Side-chain requirements of a minibinder for a bacterial diphosphokinase

The target was 2-amino-4-hydroxy-6-hydroxymethyldihydropteridine diphosphokinase from Gammaproteobacteria, an enzyme of folate synthesis. The binding site combined a largely nonpolar helical surface with neighbouring loops, exposed backbone groups and several charged side chains.

Target sequence: MRVYLGLGSNIERERNLCAGLDALQQLFGELHCSPVFESAPVGIRSGPFFNLVVAVECALPLAELDQRLKAIEAANGRYAEDRRGLPLDIDVLLYGEQVGEFDGLLLPRAEILRNAFVLWPLALLAPDVLHPQVQQPFAELWAQARIDQQLAPVAFAWQGRQLTPAALLAD

Starting binder, 79 residues: MGEPNWKAPEEQEEWFARAILSLKMIREIMKYARKAAAGKRLSPENEKKVKAFLRMPLEEQKKFYEGLLKELKRLAKKR

In silico complex, binder last:
Amino acid sequence: MRVYLGLGSNIERERNLCAGLDALQQLFGELHCSPVFESAPVGIRSGPFFNLVVAVECALPLAELDQRLKAIEAANGRYAEDRRGLPLDIDVLLYGEQVGEFDGLLLPRAEILRNAFVLWPLALLAPDVLHPQVQQPFAELWAQARIDQQLAPVAFAWQGRQLTPAALLAD
Amino acid sequence: MGEPNWKAPEEQEEWFARAILSLKMIREIMKYARKAAAGKRLSPENEKKVKAFLRMPLEEQKKFYEGLLKELKRLAKKR
Repeated sequence: MRVYLGLGSNIERERNLCAGLDALQQLFGELHCSPVFESAPVGIRSGPFFNLVVAVECALPLAELDQRLKAIEAANGRYAEDRRGLPLDIDVLLYGEQVGEFDGLLLPRAEILRNAFVLWPLALLAPDVLHPQVQQPFAELWAQARIDQQLAPVAFAWQGRQLTPAALLAD
Repeated sequence: MGEPNWKAPEEQEEWFARAILSLKMIREIMKYARKAAAGKRLSPENEKKVKAFLRMPLEEQKKFYEGLLKELKRLAKKR
């Protein structure tokens, strides 16, 4: 099953995202990562986020996937009593072409079409993939989007690899 | 557009560079297509050209971008 995950962090962002990527790699093997962006927080008072989208091949049922993702978030201090931000947030954006509510998860995730920090990285990673409900390619959805949110690409290294291409940073 | 070879890092870098350029062009085209429509519809011919442009490979997009953009800007000024 092809799965797209949204990752975010607004505290110790490089460390926490790299820890999340390491854990996802251990769980799924090969990760297909989008460029990384800095974004203003939406719906909360916090510092700015780093966000990216990751594609994986997943053999887990959705409920087990959700449990494993929550465990990764917990291991990175998401539920710690003394945390001062969102160390690591991992959302299921797409689980194959599933549409509907499954074990309390709404798919496709509504934020895909509402938030630039989801749609832009997803369109870069998977421009020709159809949104399973709207049935349009993510590239076209991004082209048509009227989202007025500030995004800035950021240089981001993971395991010695630059995730954000030079073409975005040169501007 | 297709997908990069996920096992070849240099192909991923090149693929993203190409995707970025394509997505910037189609977003600019859509911006001016919307302005040119101004609560009305583009002509059937111009709607077809815009839709075709969004789905073209990058090399074709490069060929037609400046001409299509110039026409849409002209129509947007008339609105």

The binder's first helix lay across target L124, L125, W142 and A143, its second helix met target E140, and its N-terminal loop reached target R2 and H32. All structures and outcomes described here were computed, and none was measured in an assay. Each round edited the best design so far, called the template.

Round 1. Introducing L54S gave much looser predicted binding. In the second helix, leucine had rested against target E140, whereas serine hydrogen-bonded to target D128. The change of partner suggested that the small polar residue accompanied a less favorable placement of the helix.

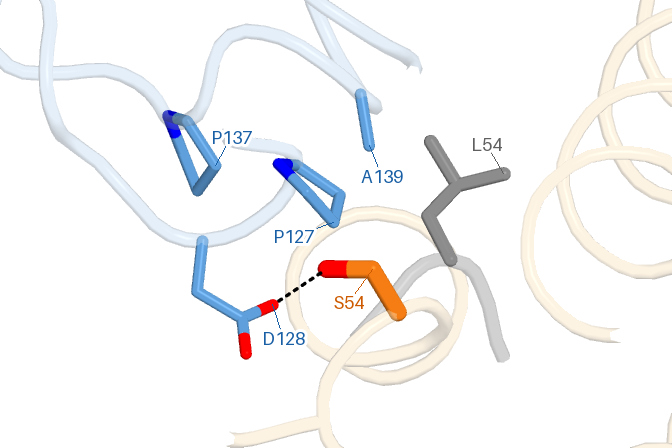
L54S near target P127, D128, P137 and A139, with the old binder overlaid on the new pose, the old side chain gray, the new one orange and target residues blue. Each close-up shows one of several predicted models, with close polar atoms joined by dashes; the description keeps to bonds found in a majority of the models.

Round 2. The W6L and L23N variant was predicted to associate far less readily than the template. Loop residue W6 had covered target H32 and L125, but leucine only grazed target E30. In the first helix, L23 had contacted target W120, A123, L124, A139 and W142, of which asparagine kept only L124. An amide probably suited this nonpolar patch poorly, although neither edit was isolated.

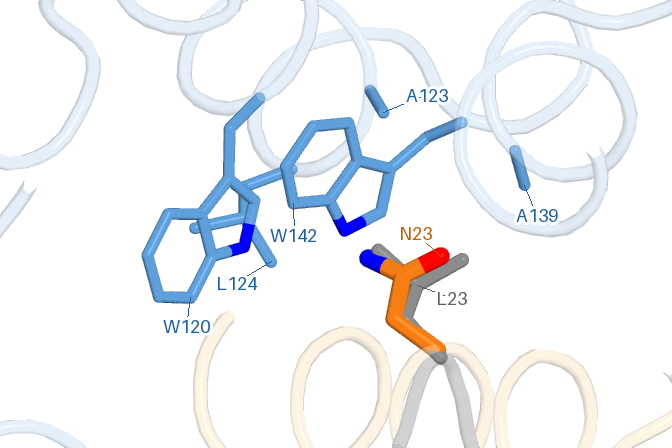
L23N beside target W120, A123, L124, A139 and W142.

Round 3. With L54Y and R55I in the second helix, computed affinity fell sharply. Tyrosine lay against target A139 instead of E140, and isoleucine could not replace the arginine's salt bridge to E140. Losing both contacts with this glutamate was a plausible cause.

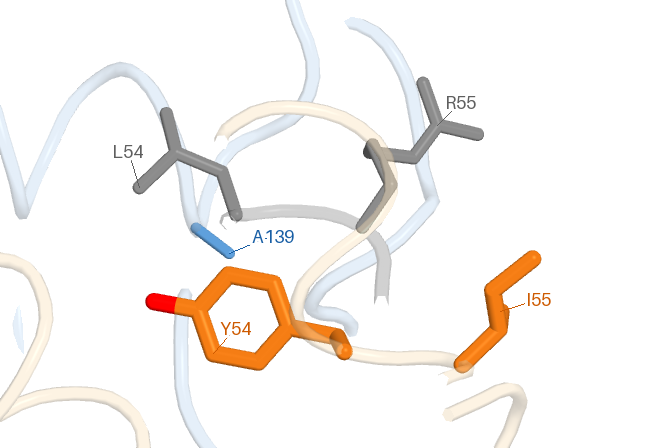
L54Y and R55I near target A139, with the old binder overlaid on the new pose.

Round 4. E3I and R27F together appeared strongly unfavorable to modelled binding. Binder E3 had formed a salt bridge with target R2, and binder R27 had hydrogen-bonded to the backbone of target W142 and A145. Neither nonpolar side chain could supply such bonds, but the variant could not be placed reliably, leaving its contacts unknown.

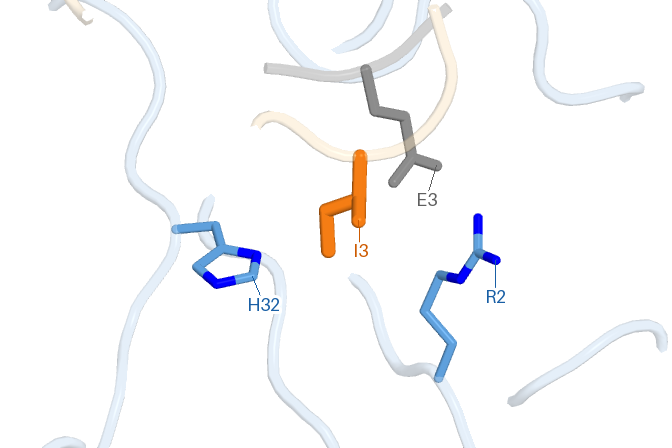
E3I near target R2 and H32, with the variant overlaid on the earlier pose.

Round 5. In the modelled complex, the L54N variant bound about as favorably as the template, which was retained. Asparagine made no stable target contact, and binder R27 lost its hydrogen bonds to the target backbone. New contacts from binder I26, M30 and K40 to target E140, Q144 and Q136, respectively, may have compensated.

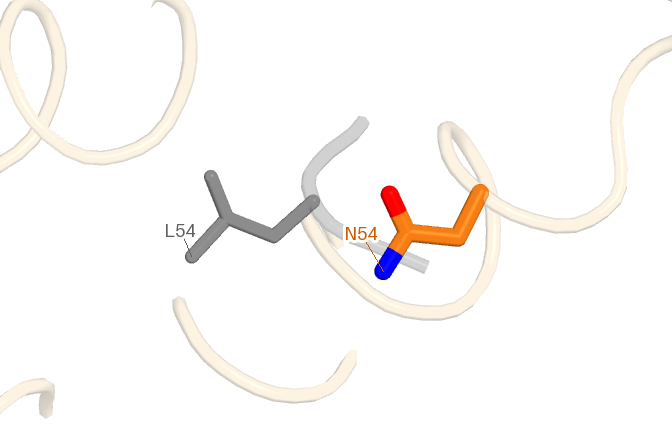
L54N, with the old binder overlaid on the new pose and no target residue near enough to draw.

Round 6. For R55F, the predicted verdict was a severely impaired binder. Arginine had both packed against target E140 and paired with its charge, whereas phenylalanine scarcely reached it. This single edit suggested that bulk could not substitute for the salt bridge.

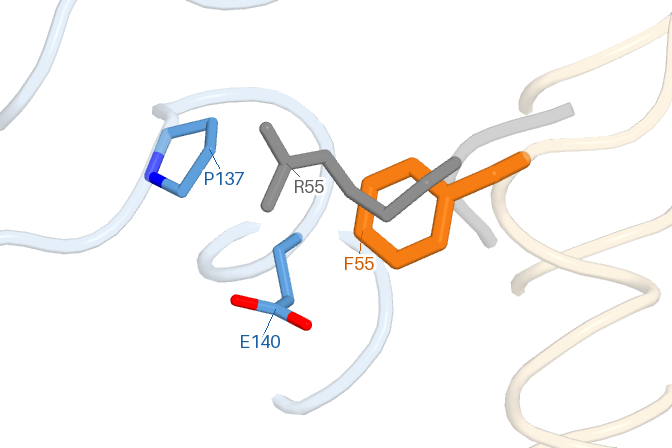
R55F beside target P137 and E140.

Round 7. Introducing R27L in the first helix loosened predicted binding greatly. Leucine still touched target A143 but lost the packing on W142 and the hydrogen bonds to the W142 and A145 backbone. Binder W15, L23 and R34 also lost contacts, so the long polar side chain may have helped seat the whole helix.

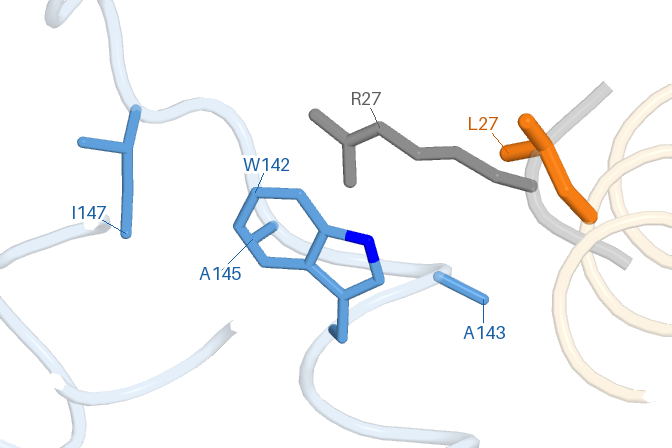
R27L beside target W142, A143, A145 and I147.

Round 8. The I26M variant was expected to associate more readily, and it became the template. This first-helix position kept its contacts with target A139 and A143 and added E140, probably because unbranched methionine could reach farther than isoleucine.

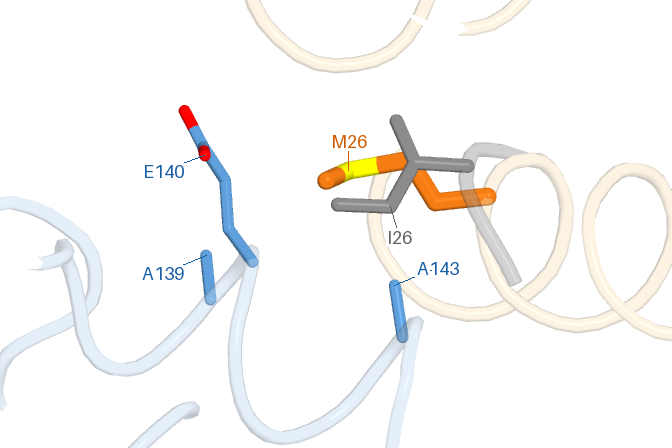
I26M beside target A139, E140 and A143.

Round 9. With E3D in the N-terminal loop, computed affinity roughly matched the template's, and the edit was not kept. The shorter acid preserved the salt bridge to target R2, suggesting that charge mattered more than length.

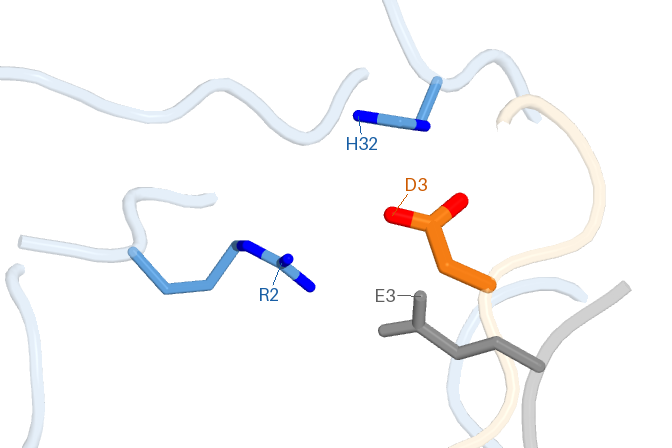
E3D beside target R2 and H32.

Round 10. K40G appeared favorable to modelled binding and was carried forward. Neither residue at this loop position contacted the target consistently. Elsewhere, binder I20 gained target A167 while binder M1 lost target P127. Glycine may have let the loop adjust, but the contacts did not clearly explain the gain.

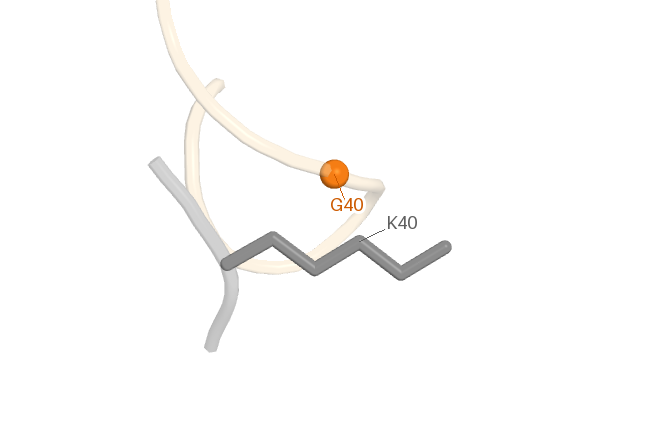
K40G, with the old binder overlaid on the new pose and no target residue near enough to draw.

Round 11. In the modelled complex, the A8T and M26S variant bound more favorably, and both edits entered the template. Loop position 8 made no lasting target contact before or after, while serine gave up target A139 and only brushed A143. Binder E3, however, gained packing on target R2 and V129 and a hydrogen bond to Y4. The benefit may have been indirect and could not be assigned to either edit.

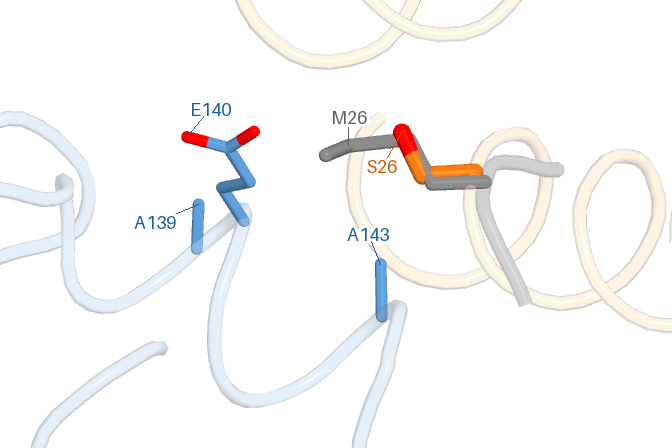
M26S beside target A139, E140 and A143.

Round 12. For R34S with L54Q, the prediction was a greatly impaired binder. In the first helix, serine lost the arginine's packing on target R146 and its hydrogen bond to the Q144 backbone. Position 54 moved from target E140 and Q144 to D128. Any relief of charge repulsion near target R146 was apparently outweighed.

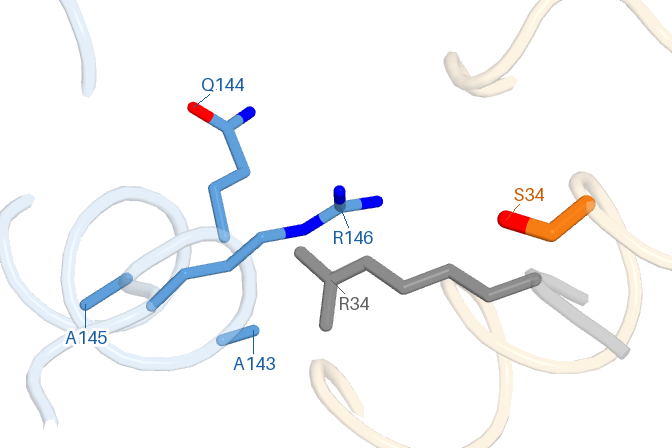
R34S beside target A143, Q144, A145 and R146.

Round 13. Introducing W6F left predicted binding about steady, and the template stood. Phenylalanine kept the packing on target H32 and L125, and its backbone still hydrogen-bonded to H32. A smaller aromatic ring therefore seemed sufficient.

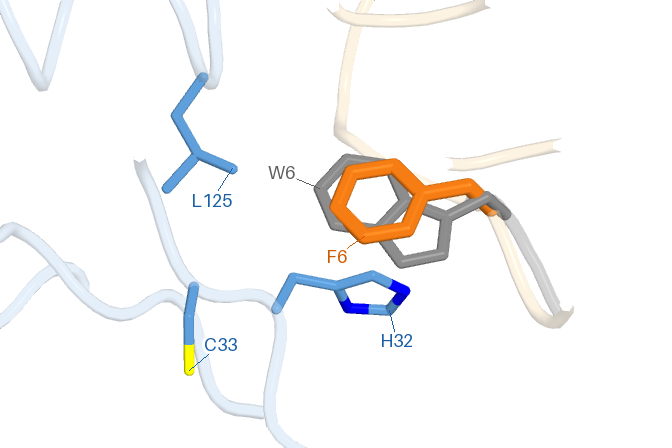
W6F beside target H32, C33 and L125.

Round 14. The R27K variant was predicted to associate about as readily as the template and was not adopted. Lysine retained the packing on target W142 and A143 and the hydrogen bond to the W142 backbone, adding one to that of A145. Unlike leucine, it offered a long chain ending in a charged donor, which probably explained the tolerance.

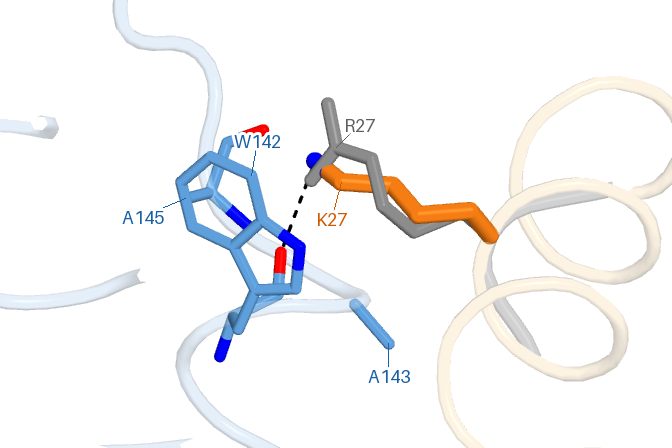
R27K beside target W142, A143 and A145.

Round 15. With W6Q and F16N, computed affinity dropped steeply, and no reliable pose emerged. Binder W6 had lain against target H32 and L125, and first-helix F16 against target S34, P35, L124, L125 and P165. Replacing both rings with amides probably removed much nonpolar packing, although their separate contributions were unresolved.

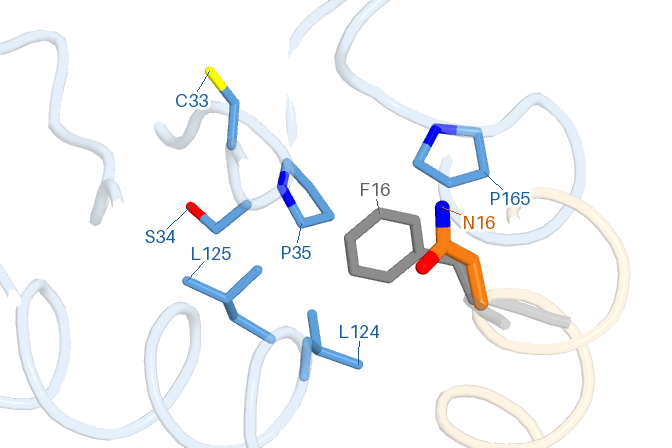
F16N beside target C33, S34, P35, L124, L125 and P165.

Round 16. L23R and S26M together appeared highly unfavorable to modelled binding. Arginine kept target A139 and W142 but lost A123 and L124, while methionine regained packing on A139 and A143. Since methionine had served well earlier, the charge placed in a nonpolar patch was the likelier cause, though it was not tested alone.

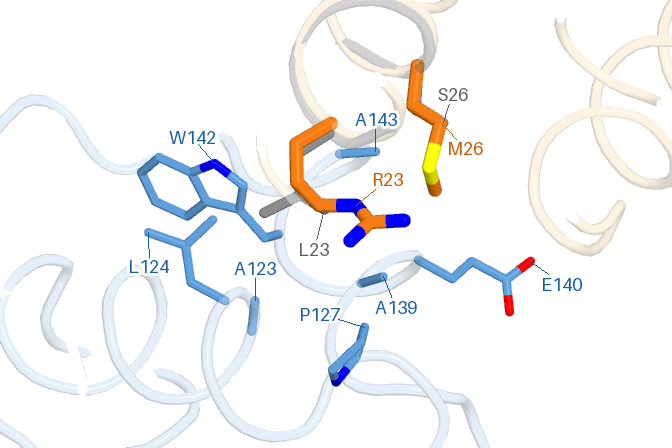
L23R and S26M beside target A123, L124, P127, A139, E140, W142 and A143.

Round 17. In the modelled complex, L54N on the current template bound far less favorably and was discarded. Asparagine lay against target D128, whereas leucine had contacted E140 and Q144. The same edit had been neutral in round 5, so its effect apparently depended on the surrounding sequence.

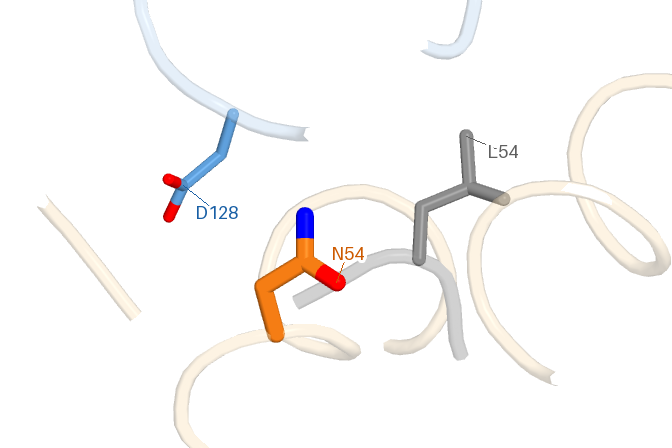
L54N near target D128, with the old binder overlaid on the new pose.

The best design was that of round 11. It differed from the start by A8T, I26S and K40G, and its predicted binding was far better, with a confidently modelled interface.

Final binder: MGEPNWKTPEEQEEWFARAILSLKMSREIMKYARKAAAGGRLSPENEKKVKAFLRMPLEEQKKFYEGLLKELKRLAKKR

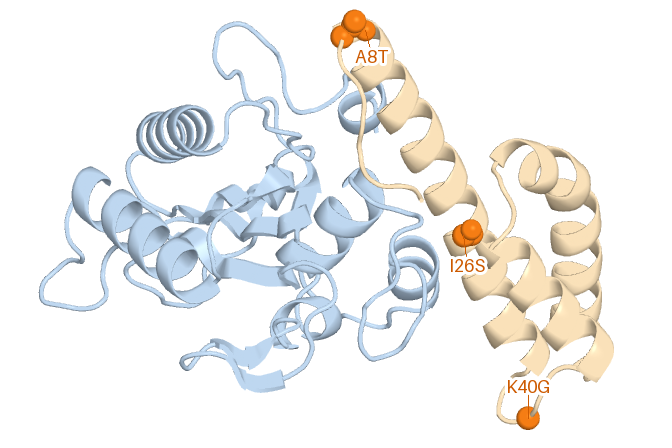
The final complex, with the target pale blue, the binder pale orange and the side chains that differ from the start as orange spheres.

Overall, the predictions favored a nonpolar centre on the binder: leucine at 23 against target A123, L124, A139 and W142, phenylalanine at 16 against target P35, L124, L125 and P165, and tryptophan or phenylalanine at 6 against target H32 and L125. Polar replacements at these positions were disfavored, although that evidence came from paired edits.

Around this centre, the favored binders carried an acid at 3 for target R2, arginine or lysine at 27 for the target backbone near W142, and arginine at 55 for target E140. They also retained R34 near target Q144, though it was never edited alone. Leucine was the most dependable residue at 54, and every variant that shifted this position to target D128 fared much worse. Glycine was preferred to lysine at 40, and position 26 did not require bulk, at least alongside T8. The predictions argued chiefly against putting polar groups in the nonpolar centre and against replacing the basic residues at 27 and 55 with hydrophobic ones.